Client: A tryptophan sits in a loop beside this mostly helical site. The target is a Streptomyces GmrSD restriction endonucleases C-terminal domain-containing protein, and the binder is a nanobody.

Target: MAGSTAGRGGRRLRTLLLAACASLTVAAGCTPLQVERADGRFHTASPEATASKPPPKKSPTPTPTPSRTLASKGFPPDAKTARAQLAALQVAWGKNWETYKRAEFGETWSDAVDVPGGRNGCDTRDDVLRRDLKNLKEGDRNPCVVVSGTLVDPYTGKELPYYYRRASQIESDHIVALGAAWRAGAWAWSPQQRLNYANDLDVLLATDKETNTAKSSQTPDKWKPPRQAYWCEYARRWTGIKAKYKLTVTAPEKLALQDMLATCK

Starting nanobody: EVQLVESGGGLVQPGGSLTLSCAASGFTSDIQIMAWYRQAPGKKRELVAGILLNGRPFYMDSVKGRFTISRDNAKNSVYLQMNSLRAEDTAVYYCAALESGYESRIYWGQGTLVTVSS

Computed backbone of the complex, before any changes:
């Protein structure tokens, strides 16, 4: 008969401690932005700039020059085809939001996939860069490696340099992001099907890191490329990917895609 | 000819209510989605709420809990009940309809102005 009456009560009071001192004063010297840490350290609001860009996977060195034409036949669809595809897509809410993990789509950049560009001796990242960069230079000993080039970023219209051995501001974006695909039906795929998706060149394009971060896994009703001239192609590619993989669209997503397809000439 | 005619806009004080209506005519197939968009001065047009043919509604986070959308399929009409209106709800509200079919497109009304002002 233990006394369950252990008095309580004292936790009502939150004590606010103001550090302080010193004089609130001179908040001054300071960068007003971050009084929260006395260690002089500042950080972006994000967890950290995960420089975890996908590490390039070193391919064995085949001699042949990789193909530069890696798009699937009929991709991206033209506007008429994209409108028909969008009309046929199943409208549904996303499912399994809480179970998504990036690892469900396999390791970053695999050549062991059953999509165009797969098993060609070069990893997916190099294939995306080779397709998307202008003024491309390849490695002397390994032509799979993209050493340098210039991206005209489709999402922003800005030109960005790429250099292999420098911190890169260029990332490969999954147009329909992995999290968006998961919620739209990829949760029910096999691991190989998810790996194929993650390495499908139709799904991927190169863009700058800041833009890719801002897009995240958002659907077109929540995020669109800043460059409106790209809206037609973005919606055609988005719709084509969902048709190819039989992924569902939400009602707001479908409305956004229809509005963006209306910008096609 | 397809037409979407909005009505019910007006001036209202913060915390007030309005009902917007939109009547659709000239469609030859079912209207899969009826929706309301709004465009505030200097802003891009944004989705507010929509409703599927089967009556399932959806709302953007900024209006969830304050706005209620409904539709009457026999009249091809959609209604937006707006409660607890705020200054940031001030905008031109556009009715939109997505027709079912393989070449469907979004049809737009001309808009009705809602002003929330103290």
């Amino acid at each position: 008969m233990a006394g369950s009456t252990a008095g309580r009560g004292g936790r009502r009071l939150r004590t606010l401690l103001l550090a302080a001192c010193a004089s609130l004063t001179v908040a001054a010297g300071c960068t007003p932005l971050q009084v929260e840490r006395a260690d002089g350290r500042f950080h972006t609001a994000s967890p950290e700039a995960t420089a975890s860009k996908p590490p390039p996977k070193k391919s064995p060195t085949p001699t042949p020059t990789p193909s530069r034409t890696l798009a699937s036949k009929g991709f991206p669809p033209d506007a008429k085809t994209a409108r028909a595809q969008l009309a046929a897509l199943q409208v549904a809410w996303g499912k399994n939001w809480e179970t998504y993990k990036r690892a469900e789509f396999g390791e970053t950049w695999s050549d062991a996939v059953d999509v165009p560009g797969g098993r060609n001796g070069c990893d997916t990242r190099d294939d995306v860069l080779r397709r998307d960069l202008k003024n491309l230079k390849e490695g002397d000993r390994n032509p799979c490696v993209v050493v340098s080039g210039t991206l005209v970023d489709p999402y922003t219209g800005k030109e960005l340099p790429y250099y292999y051995r420098r911190a890169s501001q260029i990332e490969s974006d999954h147009i329909v992001a992995l999290g968006a695909a998961w919620r739209a039906g990829a949760w029910a795929w096999s691991p190989q099907q998810r790996l194929n998706y993650a390495n499908d060149l139709d799904v991927l394009l190169a863009t700058d890191k800041e833009t890719n971060t801002a897009k995240s896994s958002q659907t077109p009703d929540k995020w669109k490329p800043p460059r409106q001239a790209y809206w037609c192609e973005y919606a055609r590619r988005w719709t084509g990917i969902k048709a190819k993989y039989k992924l569902t669209v939400t009602a707001p997503e479908k409305l956004a895609l229809q509005d963006m397809l209306a910008t096609c000439k | 000819e397809v037409q979407l005619v909005e009505s019910g806009g007006g001036l209202v004080q913060p915390g007030g209510s309005l009902t917007l209506s939109c009547a659709a005519s000239g469609f030859t197939s079912d209207i899969q989605i009826m929706a309301w968009y709004r465009q505030a001065p200097g802003k891009k047009r944004e989705l507010v709420a929509g409703i599927l043919l089967n009556g399932r509604p959806f709302y953007m986070d900024s209006v969830k809990g304050r706005f209620t959308i409904s539709r009457d399929n026999a009249k091809n009409s959609v209604y937006l009940q707006m409660n607890s209106l705020r200054a940031e709800d001030t905008a031109v509200y556009y009715c939109a309809a997505l027709e079912s079919g393989y070449e469907s497109r979004i049809y737009w009304g001309q808009g009705t102005l809602v002003t929330v002002s103290s």

Consultant: That is the target's W93, numbering sequentially along each chain. The structures and binding outcomes here are computer predictions, not measurements. Each trial is compared with the baseline, the best design so far.

Client: The binder's CDR3 residue Y102 grazes target R83, A84 and A87, while S104 hydrogen-bonds to Q258. Evaluate Y102K with S104R: better binder, worse binder, or equivalent?

Consultant: A far worse binder, by prediction, with no reliable pose. Added positive charge near target R83 may be unwelcome, but neither mutation is tested alone.

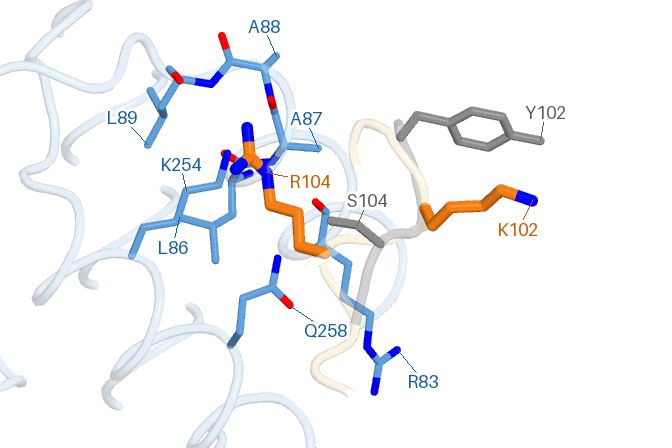
Y102K and S104R are overlaid on the earlier pose, with old side chains gray, new ones orange, and target residues including R83, A87 and Q258 blue. Throughout, dashed lines are the polar contacts of just the one model drawn; a bond that most other predictions lack is treated as absent in the text.

Client: In CDR2, F58 packs against target W93, A251, P252 and L255. Would F58W strengthen the grip?

Consultant: No, it weakens the predicted grip. The binder cannot be placed confidently; perhaps the larger ring overfills a space that suits phenylalanine.

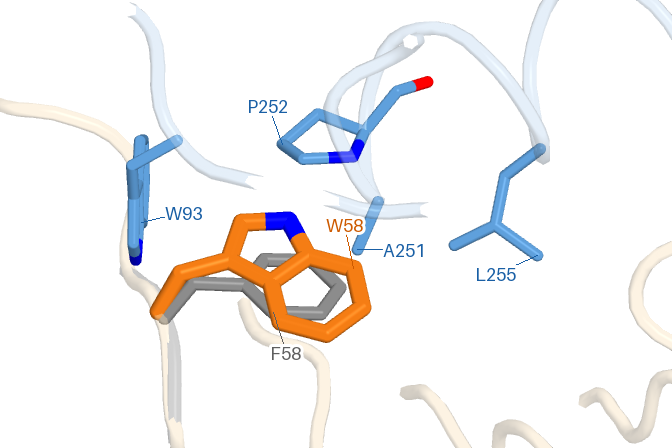
F58W is overlaid on the earlier pose beside target W93, A251, P252 and L255.

Client: R56, also in CDR2, rests against target W93. Does R56K improve complementarity?

Consultant: No, modelled binding is essentially unchanged. Lysine makes no lasting contact, suggesting that arginine's contribution is small.

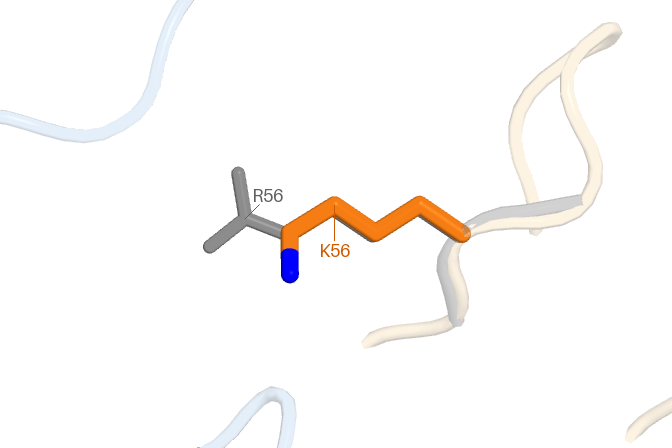
R56K is shown with the old binder overlaid on the new pose and no target residue close enough to draw.

Client: CDR1's I33 lies against target A251 and L255. With I33L plus S104T, which replaces the serine bonded to target Q258, would the binder hold more firmly?

Consultant: No, it is expected to hold far less firmly, and no dependable pose emerges. Both mutations are conservative, so at least one position seems sensitive to shape.

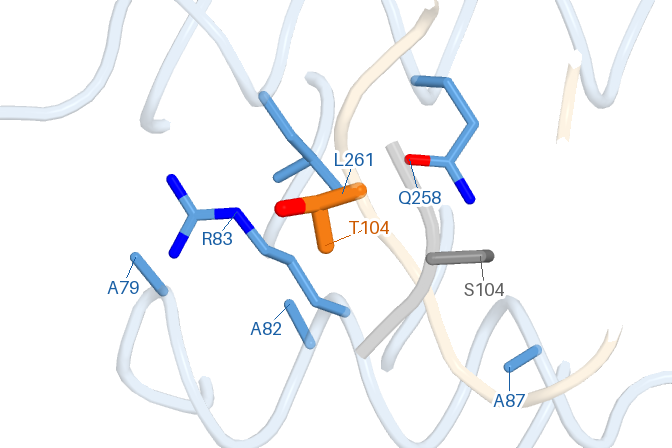
S104T is overlaid on the earlier pose near target R83, A87 and Q258.

Client: A35 in CDR1 just reaches target L255. How would you characterise the impact of A35L on the bound state?

Consultant: The modelled bound state is greatly destabilised, leaving the pose uncertain. There is probably too little room for leucine.

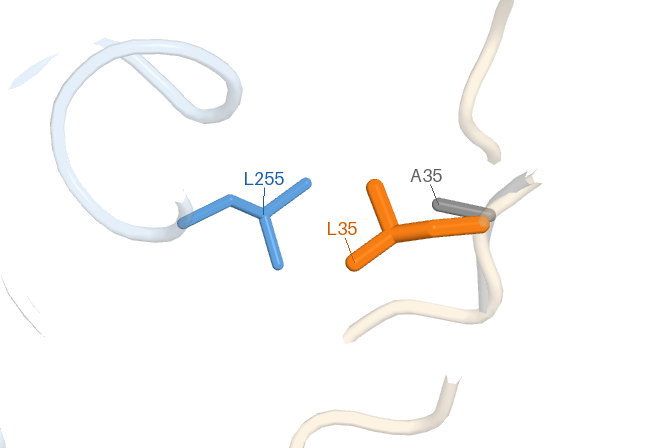
A35L is overlaid on the earlier pose beside target L255.

Client: Suppose someone swaps in I33M, at the contact with target A251 and L255, and R105D, where CDR3 brushes target Q258. Is that an upgrade?

Consultant: No, a large predicted downgrade, without a trustworthy pose. Methionine may fit poorly, or the charge reversal may hurt. The starting design remains the baseline.

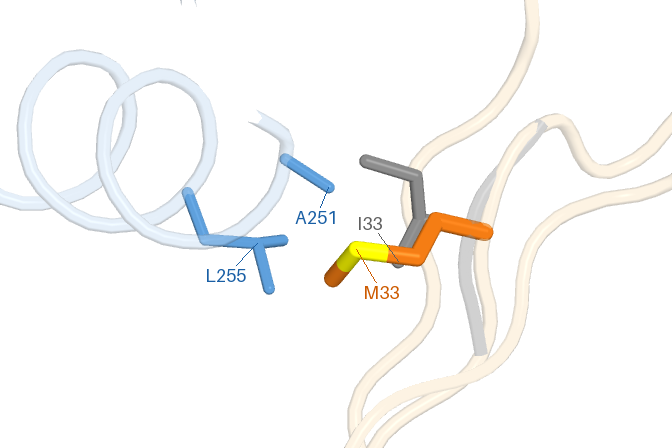
I33M is overlaid on the earlier pose beside target A251 and L255.

Client: In CDR3, Y102 skims target R83, A84 and A87, and I106 packs against L255, Q258 and D259. Is Y102F with I106L better, worse, or equivalent?

Consultant: A better predicted binder, and both mutations enter the baseline. F102 settles against target A84, L106 keeps only light contact with the same partners, and binder F58 loses its packing on W93. Dropping the hydroxyl may suit the alanine-rich surface, though either mutation could be responsible.

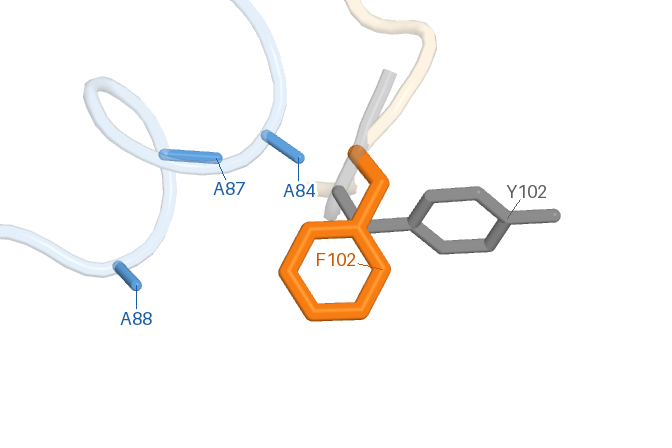
Y102F appears beside target A84, A87 and A88.

Client: Binder R56 still leans on target W93. Would R56Y strengthen the grip?

Consultant: Yes, it strengthens computed binding and is carried forward. Yet Y56 only grazes W93, and binder F102 loosens from A84, so the contacts don't explain the gain.

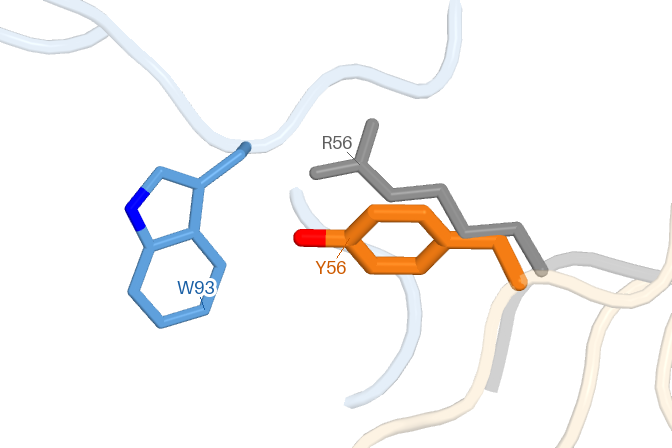
R56Y appears beside target W93.

Client: Binder Y56 and R105 lightly touch target W93 and Q258, respectively. Does Y56K with R105K improve complementarity?

Consultant: No, predicted binding stays about level, so the baseline stands. K56 finds no steady partner, while K105 brushes Q258. Lysine may be a fair substitute at 105 because it keeps the charge.

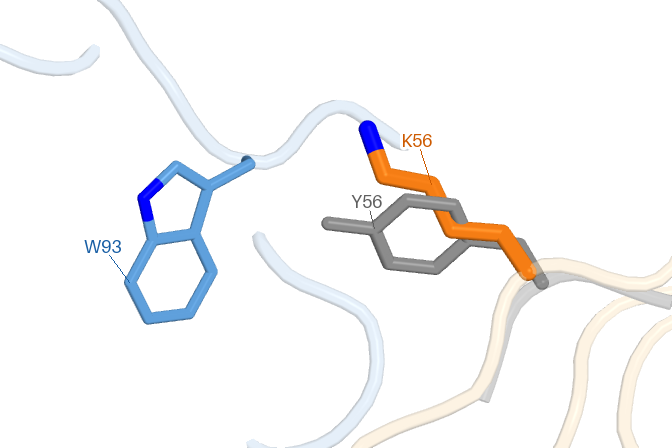
Y56K appears beside target W93.

Client: With R105N alone, at that light contact with target Q258, would the binder hold more firmly?

Consultant: No, far less firmly in the prediction. N105 skims target R83 and Q258, and binder F102 regains its packing on A84, which hardly accounts for the loss. Position 105 may need a long, positive side chain for electrostatics or loop shape.

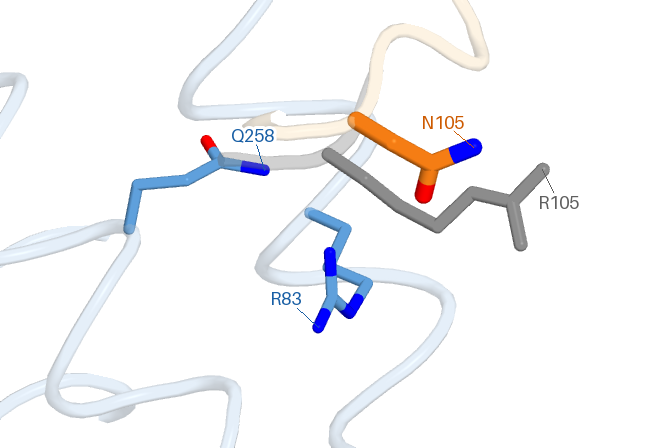
R105N appears beside target R83 and Q258.

Client: CDR1's Q32 hydrogen-bonds to target K254, and binder F102 sits loosely by R83, A84 and A87. How does Q32E with F102A affect the bound state?

Consultant: The computed bound state is stabilised, and both mutations join the baseline. E32 forms a salt bridge with K254, and A102 nestles against A84. Charge pairing and the fit of a small nonpolar group are both plausible causes; this trial cannot separate them.

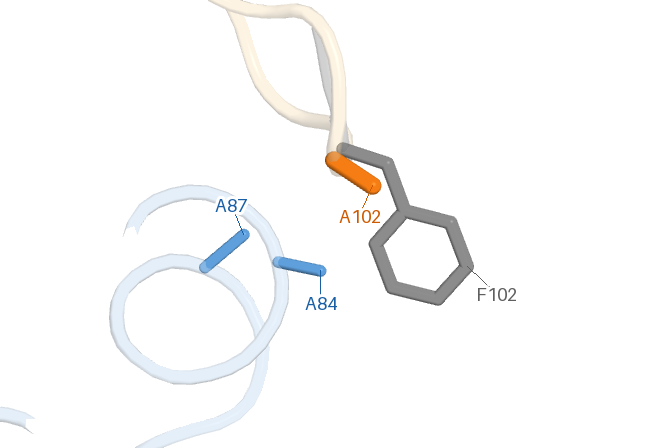
F102A appears beside target A84 and A87.

Client: Binder S104 now only brushes target R83 and Q258, and R105 grazes Q258. Would swapping in S104Y and R105Q be an upgrade?

Consultant: No, a steep downgrade is predicted. Y104 packs against target L86, A87 and K254, hydrogen-bonds to K254, and makes a backbone hydrogen bond with Q258. Binder L106 gains packing on Q258, but L98 loses it on K254 and A102 on A84. Tyrosine may displace its neighbours, or losing the charge at 105 may outweigh the new contacts.

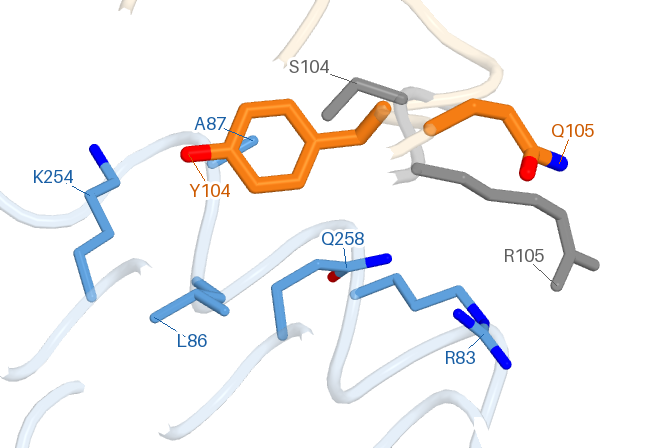
S104Y and R105Q appear among target R83, L86, A87, K254 and Q258.

Client: In the current baseline, binder Y56 packs against target W93 and hydrogen-bonds to it. Evaluate Y56V: better, worse, or equivalent?

Consultant: About equivalent, by prediction, so tyrosine stays. V56 has no persistent contact, and binder F58 loses its packing on W93. Contact with that tryptophan appears dispensable here.

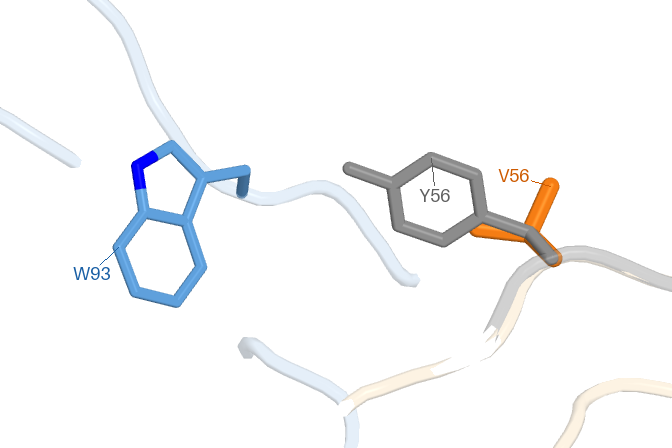
Y56V appears beside target W93.

Client: Binder I33 still rests on target A251 and L255, with S104 just reaching R83 and Q258. Would I33V with S104V strengthen the grip?

Consultant: No, it sharply weakens the expected grip, and no convincing pose results. A shorter side chain at 33 may leave a gap, or branching at 104 may crowd the loop.

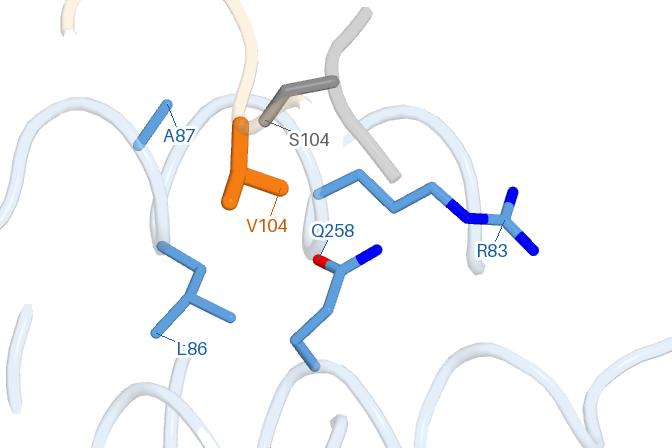
S104V is overlaid on the earlier pose near target R83, L86, A87 and Q258.

Client: Which design ranks best overall?

Consultant: The one carrying Q32E, R56Y, Y102A and I106L. Its predicted binding is far better than the starting design's, with moderate confidence in the modelled interface.

Its sequence: EVQLVESGGGLVQPGGSLTLSCAASGFTSDIEIMAWYRQAPGKKRELVAGILLNGYPFYMDSVKGRFTISRDNAKNSVYLQMNSLRAEDTAVYYCAALESGAESRLYWGQGTLVTVSS

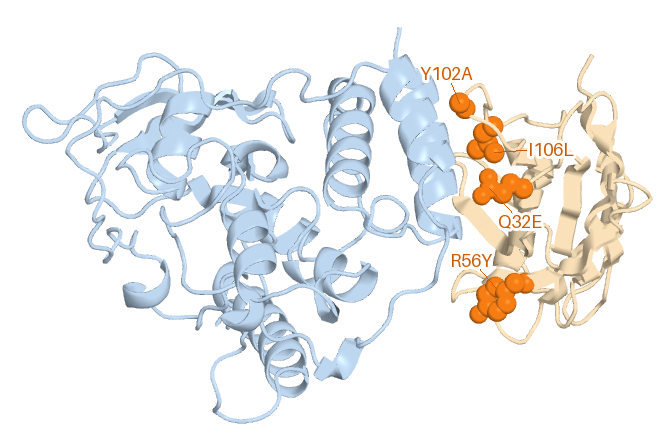
The whole final complex is shown with the target pale blue, the binder pale orange, and side chains that differ from the start as orange spheres.

Client: What does this target want from a binder?

Consultant: The predictions favor close hydrophobic packing over the target's helical patch of A251, P252 and L255, supplied by binder I33, F58 and L98 with framework L47 and M60. Around it, they favor glutamate at 32 facing target K254, alanine at 102 against target A84, and leucine at 106, though each arrives with a second mutation. Tyrosine outranks arginine at 56, but valine does about as well without holding W93.

They also favor keeping binder 35 small and 105 long and positive, and avoiding tryptophan at 58. I33 and S104 are safest left alone: every variant changing either is predicted to bind far worse, although always with two mutations at once. Extra contacts from a bulkier side chain are no guarantee of better predicted binding.